Interviewer: The starting design is a nanobody against a thymidine kinase, or possibly one domain of it, from unclassified Flavobacteriales. Residues are numbered sequentially along each chain, not by an antibody scheme.

The target is: MLGRIEVITGCMFSGKSTELLRRLHDVDNKFILLKPMLDIRYSLDEVITHSGEKKSAFVVNNVSEIFNKVNNIKIIGIDEAQFFSHSIIEDCLKLKKLGCTVIIAGLNKDYLNEEFKSVYGLIDIADSTTKLYAICNRCKKPASRSHRLSNETSKIFLGHKDSYEPLCKKCYENVK

The starting nanobody is: EVQLVESGGGLVQAGGSLRLSCVASGITLSHRMLAWYRQPPGNERDWVATIYGGRKVYADSVKGRFTVSRDNAKNTLYLQMNSLEPEDTATYYCWDAYKDIWGQGTLVTVSS

Folding the sequences together gives this model.
């Protein structure tokens, strides 16, 4: 029996990680939650929910590192998918063939509104995709853009959330 | 097939109230960002209110008069409109952000 791939995407502050955890808990209390090594700055092996609940996560460079764990646990969560290499796409297809439900959260575009190719590749193979919105920090309309408040220009800036704000398209265009 | 269907529009005197409903089929409305927009005659669609999780956010022109709510059991989004003014005359649309799907709209006419 084939599994399923679900993608949750959207800008920063749109609640992707919260929705990921909600779906994992809805399906089963036994799941594998993955975080990319690049994302690990302040909590090496835990994800802390808004209510303070702690959930253990496997910190991995590649999703393939957990293939030997899916005989008994068929529900897989992947957070911050934009930080994984392109191999994540093939790895998720393999998990699906093994009967796994794979629920993936990832940022679709960077602060210049340019694609994270790994996330778009996952969207292409997904059985469902959900796009989340934030609340525009300036006009309160639904927001789809991640505006960087610092002058740092790299595509990946592992700064604090205070270095970014969510903006709607109109407000984003006004500050660029 | 996913559908959003608005109802509850009509003709009302200034100062009156109406309750709009948006019933969803093919999706579950719980845990989603949902919004009401309105399109006044001859104008573009304007944002009215958003509900997302426990948060409710309103355009300044309707704050204190309009209330957005969601009934998960009935899979229905509501807009309670009080103290209506002629400027509130518009076709009202519900929007599901997750699927980027709009309803067909329901006309509200507020007479002076």
């Amino acid at each position: 029996m084939l599994g399923r791939i679900e993608v949750i995407t959207g800008c920063m502050f749109s609640g992707k990680s919260t929705e990921l955890l909600r779906r994992l808990h809805d399906v089963d209390n036994k799941f594998i939650l993955l975080k990319p090594m690049l994302d690990i700055r302040y909590s090496l092996d835990e994800v802390i929910t808004h209510s303070g609940e702690k959930k253990s996560a496997f910190v991995v460079n590649n999703v393939s590192e957990i293939f030997n764990k899916v005989n008994n646990i068929k529900i897989i969560g992947i957070d911050e998918a934009q930080f994984f290499s392109h191999s994540i796409i093939e790895d998720c297809l393999k998990l699906k063939k093994l009967g796994c439900t794979v629920i993936i959260a990832g940022l679709n575009k960077d602060y210049l509104n340019e694609e994270f190719k790994s996330v778009y590749g996952l969207i292409d193979i997904a059985d469902s995709t959900t796009k989340l919105y934030a609340i525009c920090n300036r006009c309160k309309k639904p927001a789809s853009r991640s505006h960087r408040l610092s002058n740092e220009t790299s595509k990946i800036f592992l700064g604090h959330k205070d270095s970014y704000e969510p903006l709607c398209k109109k407000c984003y265009e006004n500050v660029k | 097939e996913v559908q959003l269907v608005e109802s509850g529009g009509g003709l009302v005197q200034a100062g009156g109230s109406l309750r709009l409903s948006c019933v969803a089929s093919g999706i579950t409305l719980s845990h989603r960002m949902l919004a009401w927009y309105r399109q006044p005659p001859g104008n573009e669609r304007d944002w009215v209110a958003t509900i997302y999780g426990g948060r409710k956010v309103y355009a300044d022109s309707v704050k204190g008069r309009f209330t957005v709510s969601r009934d998960n059991a009935k899979n229905t989004l509501y807009l309670q409109m009080n103290s209506l003014e002629p400027e509130d005359t518009a076709t009202y649309y519900c929007w599901d952000a997750y699927k980027d799907i709009w309803g067909q709209g329901t006309l509200v006419t507020v007479s002076s």

How does it sit?

Designer: All structures and binding effects here are computed predictions, with no experimental measurement behind them. The binder's M33, W95 and A97 gather around target Y133, with M33 and W95 also meeting P142. Binder Y98 lies against target T130 and L132, H31 rests on the helical R22, and Y52 hydrogen-bonds to the backbone of loop residue S14. Binder W47 covers target K140 and K141, while V57 and the like-charged K63 are near K140.

Interviewer: Each round is compared with the reference, the best design so far. What does Y98->L do to the CDR3 tyrosine on target T130 and L132?

Designer: Predicted binding is reduced, and the model finds no reliable pose. Leucine is hydrophobic but lacks the flat ring, which may be what suits this stretch of strand.

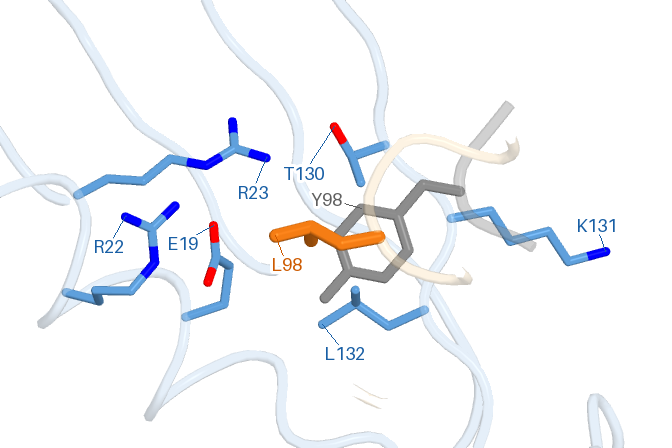
Y98->L near target T130 and L132, with the old side chain gray, the new one orange and target residues blue. Only one of the repeated predictions is pictured each time, with dashes for its possible hydrogen bonds; the discussion ignores those that don't recur across predictions.

Interviewer: Binder T50, in CDR2, only grazes target I135 and P142. How does T50->L fare?

Designer: It is computed to be unfavorable. The binder's placement becomes uncertain, so I can only suggest that there is too little room for leucine.

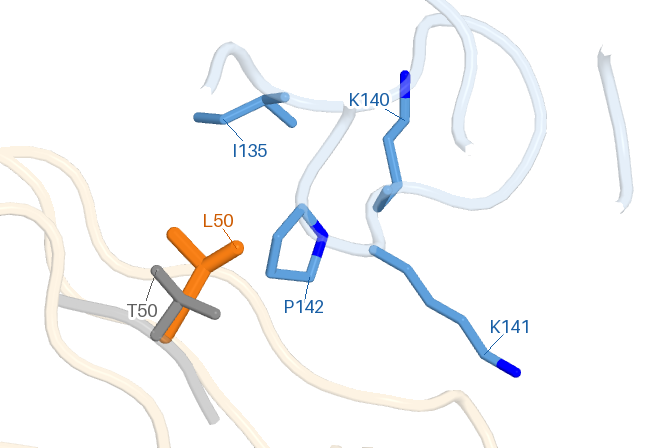
T50->L beside target I135 and P142.

Interviewer: Take M33->L/Y98->Q. The CDR1 methionine meets target Y133 and P142, and the tyrosine meets T130 and L132.

Designer: The calculation disfavors the pair and yields no dependable complex. A flexible chain becomes branched and an aromatic ring becomes a polar amide, and either could be responsible.

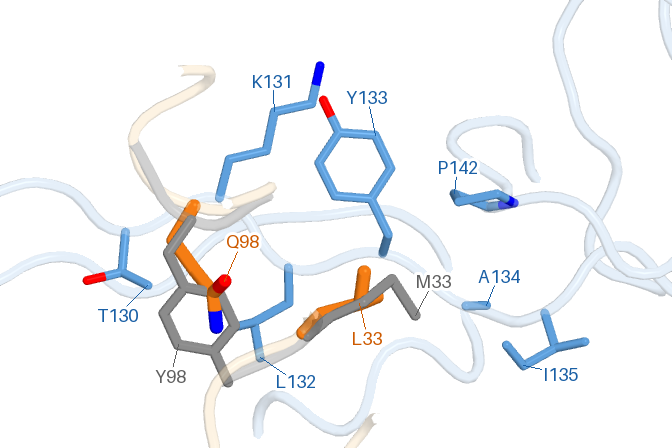
M33->L/Y98->Q with target T130, L132, Y133 and P142.

Interviewer: What about M33->Y, at that same contact with target Y133 and P142?

Designer: That variant is less likely to bind, by the model, and has no settled pose. Methionine can bend around neighboring rings, whereas a rigid tyrosine may not fit between them.

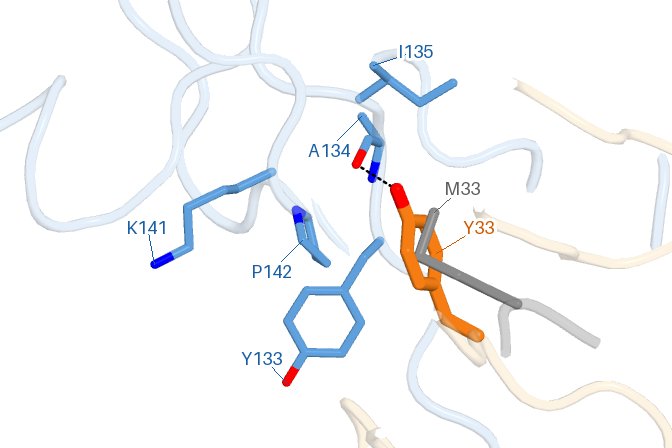
M33->Y next to target Y133 and P142.

Interviewer: In CDR3, A97 touches target Y133. What happens with A97->E?

Designer: The mutation is predicted to be deleterious, leaving no trustworthy contacts to inspect. Glutamate adds both length and charge, plausibly a poor match for a close approach to an aromatic ring.

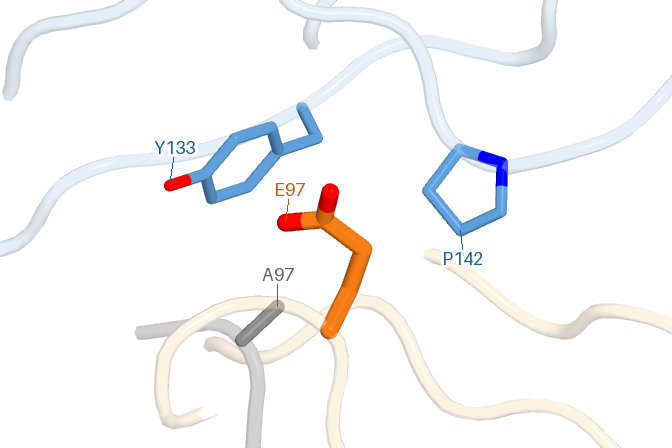
A97->E near target Y133 and P142.

Interviewer: And A97->L, which offers target Y133 a larger hydrophobic partner?

Designer: Predicted binding is reduced here too, with no clear docking arrangement. Since charged and uncharged replacements both lose, size is the likelier shared problem.

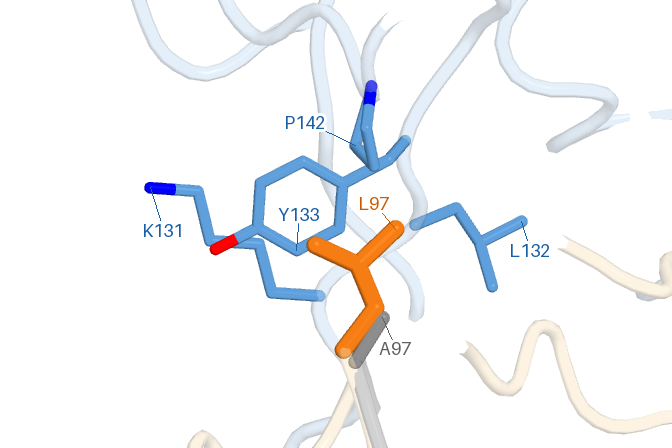
A97->L alongside target L132 and Y133.

Interviewer: Binder H31, in CDR1, leans on target R22. What comes of H31->N?

Designer: It is disfavored by the calculation, and the pose is in doubt. Asparagine can still hydrogen-bond, but it probably offers arginine less packing surface than the histidine ring does.

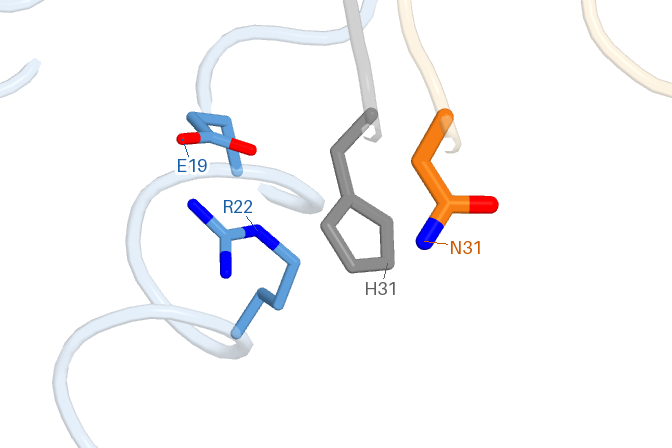
H31->N facing target E19 and R22.

Interviewer: Y98->D puts an acid where the ring meets target T130 and L132. What is the result?

Designer: The change is computed to be unfavorable, without a convincing bound structure. A short carboxylate would cover L132 poorly and be costly to shield from water.

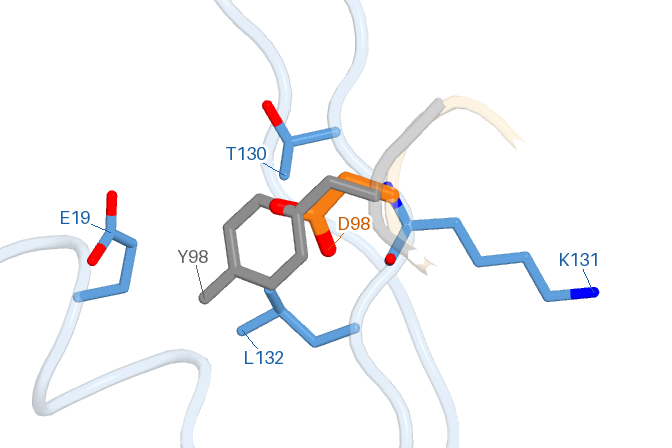
Y98->D among target E19, T130, K131 and L132.

Interviewer: Consider T50->N/Y52->F in CDR2. T50 brushes target I135 and P142, and Y52 bonds to the S14 backbone.

Designer: By the model, this design is less likely to bind, and it cannot be placed with confidence. Phenylalanine has no hydroxyl to offer the backbone, but asparagine could equally be the cause. The starting design remains the reference.

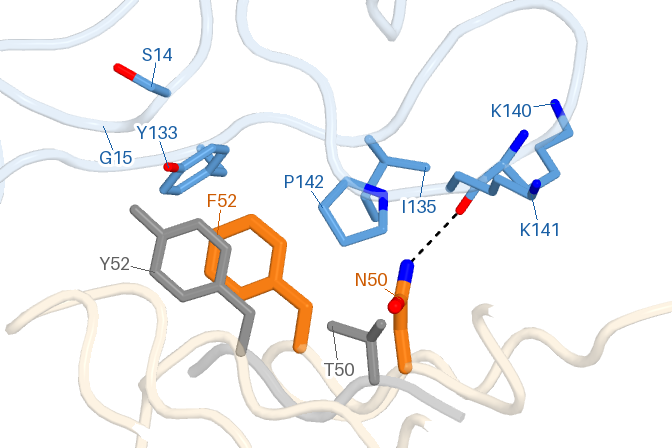
T50->N/Y52->F with target S14, I135 and P142.

Interviewer: Binder V57, also in CDR2, packs against target K140. How does V57->Y turn out?

Designer: Predicted binding is improved. The tyrosine keeps K140 and also reaches target I135. Its ring probably spans the lysine's hydrocarbon stem and the isoleucine, a distance valine cannot cover. Y57 is carried into the new reference.

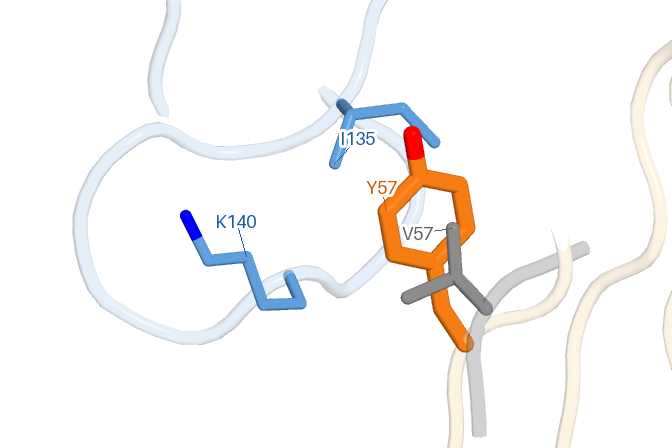
V57->Y beside target I135 and K140.

Interviewer: What about Y52->L/W95->P? Y52 bonds to the target's S14 backbone, and W95, at the base of CDR3, lies against Y133 and P142.

Designer: The pair is predicted to be strongly deleterious, and no credible pose emerges. Leucine cannot make a side-chain hydrogen bond, while proline removes a large ring and may distort the binder's backbone. Their effects cannot be separated.

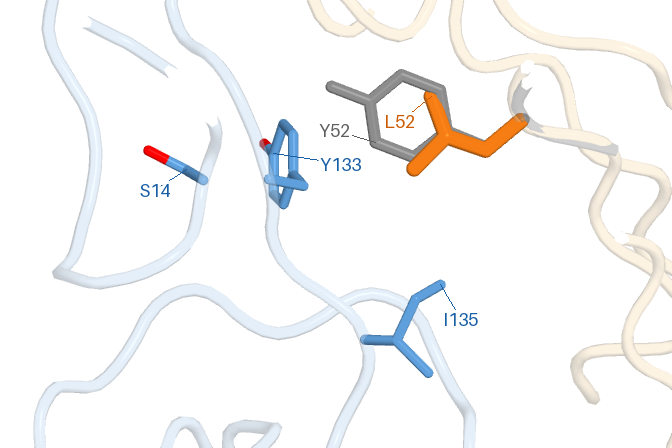
Y52->L, one mutation of the pair, near target S14, Y133 and I135.

Interviewer: Now Y57->E/W95->I, replacing the ring on target I135 and K140 and the ring on Y133 and P142.

Designer: Predicted binding is greatly reduced, with the orientation unresolved. Glutamate could in principle pair with K140, but any such gain seems outweighed by lost aromatic packing at one or both positions.

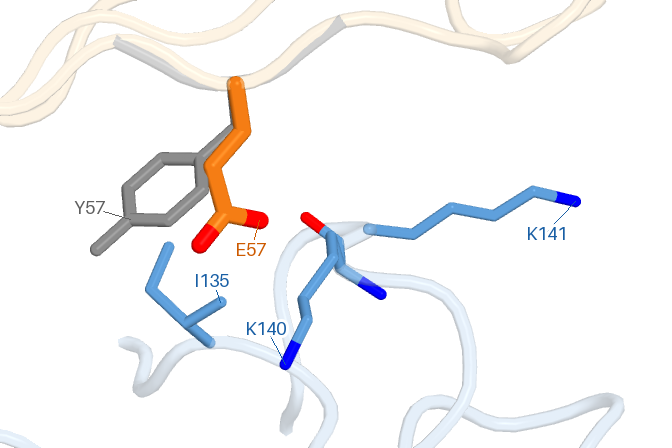
Y57->E, one mutation of the pair, near target I135, K140 and K141.

Interviewer: Y98->K brings a positive charge to the contact with target T130 and L132. How does that go?

Designer: The calculation strongly disfavors it and gives no firm placement. With hydrophobic, acidic and basic replacements all losing, the missing ring looks like the common cause.

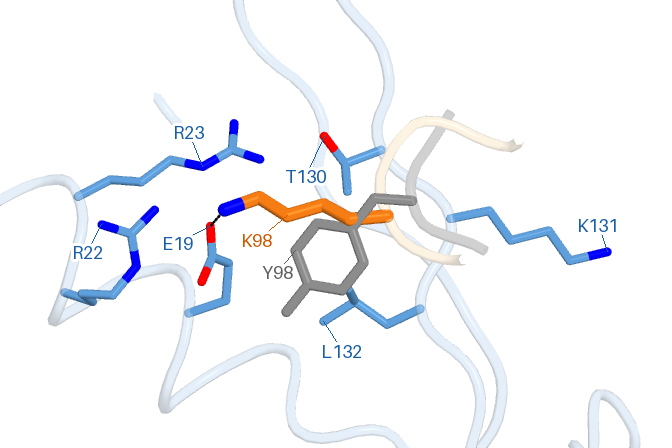
Y98->K with target E19, R22, T130 and L132.

Interviewer: In the current reference, binder M33 touches target Y133, I135 and P142. What does M33->W do?

Designer: It is computed to be highly unfavorable, and the complex is poorly defined. As with tyrosine, I infer that a bulky, rigid side chain crowds a space that methionine can adapt to.

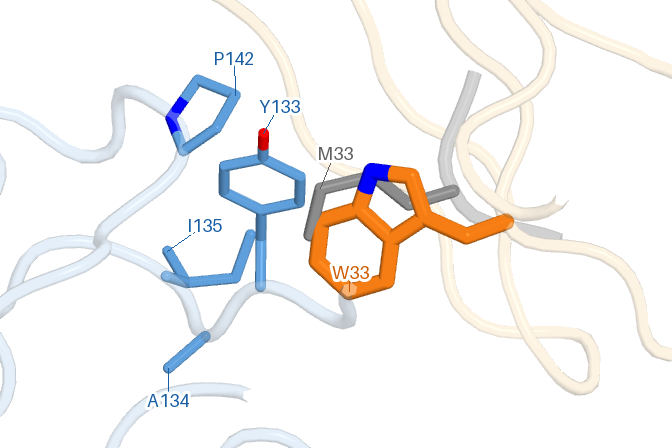
M33->W amid target Y133, I135 and P142.

Interviewer: And Y98->F, removing just the hydroxyl from the residue on target T130 and L132?

Designer: Predicted binding is essentially unchanged. Phenylalanine keeps both contacts, which suggests that the ring does the work and the hydroxyl is dispensable. The reference retains Y98.

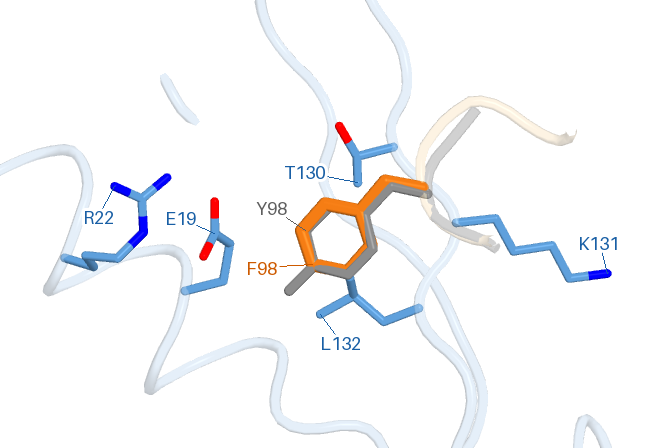
Y98->F against target T130 and L132.

Interviewer: Y52->K changes the residue bonded to the target's S14 backbone. What follows?

Designer: The mutation is predicted to be beneficial. Lysine keeps the S14 bond, adds one to the backbone of target Y133, and packs against I135. Its flexible chain probably lets the amino group reach backbone carbonyls while its stem covers the isoleucine. K52 joins Y57 in the reference.

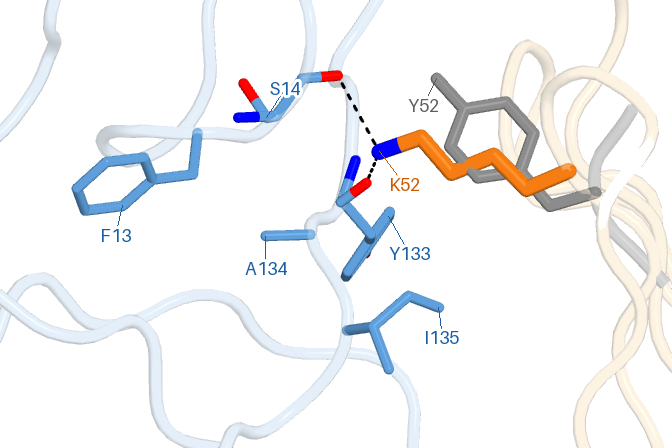
Y52->K with target S14, Y133 and I135.

Interviewer: What happens with W95->F, a smaller aromatic at the contact with target Y133 and P142?

Designer: The design is much less likely to bind, by the model. F95 still touches Y133 but loses P142. Binder M33 picks up target A134 and I135, and binder D100 hydrogen-bonds to Y133, yet these gains do not compensate. Tryptophan's breadth seems necessary to bridge the tyrosine and the proline.

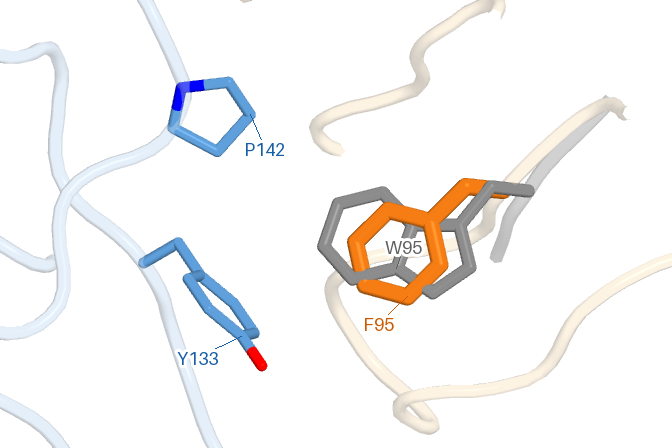
W95->F beside target Y133 and P142.

Interviewer: Take R32->H/A97->T. Binder R32, in CDR1, has no persistent target contact, and A97 touches target Y133.

Designer: The pair is favored by the calculation. H32 likewise makes no lasting contact, T97 stays on Y133, and binder H31 gains a hydrogen bond to target R22. The change at 32 might reposition CDR1, or compact threonine might fit better, but neither mutation is tested alone, so the credit stays open. Both are carried forward.

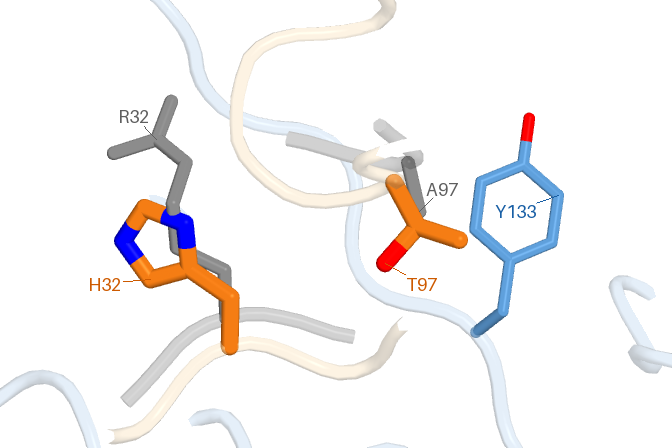
R32->H/A97->T with target Y133.

Interviewer: Which design comes out best overall?

Designer: The one carrying R32->H/Y52->K/V57->Y/A97->T. Its predicted binding is greatly improved over the start, and its interface is modelled with confidence. Binder Y98 now rests on target E19 and L132, and W47 reaches P142 as well as K140 and K141.

Its sequence is: EVQLVESGGGLVQAGGSLRLSCVASGITLSHHMLAWYRQPPGNERDWVATIKGGRKYYADSVKGRFTVSRDNAKNTLYLQMNSLEPEDTATYYCWDTYKDIWGQGTLVTVSS

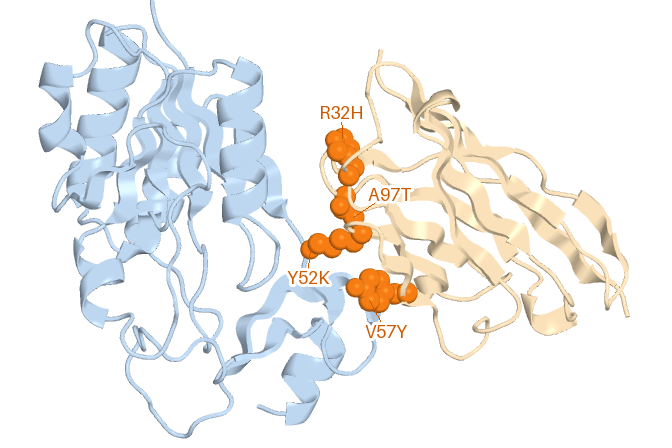
The whole final complex, with the target pale blue, the binder pale orange and side chains that differ from the start as orange spheres.

Interviewer: So what does this target want from a binder?

Designer: The predictions favor close packing around target Y133 and P142, with a broad tryptophan at binder position 95, a flexible methionine at 33 and a compact alanine or threonine at 97. Next to that core, they favor a tyrosine at 57 spanning target I135 and K140, and a lysine at 52 bonding to the S14 and Y133 backbones. Position 98 calls for an aromatic ring on target L132, either tyrosine or phenylalanine, and histidine at 31 suits R22. Framework W47 covers the K140 to P142 stretch, though no round tests it.

The calculations argue against large aromatics at 33, leucine at 50, long side chains at 97, asparagine at 31, a smaller residue at 95, and giving up the ring at 98.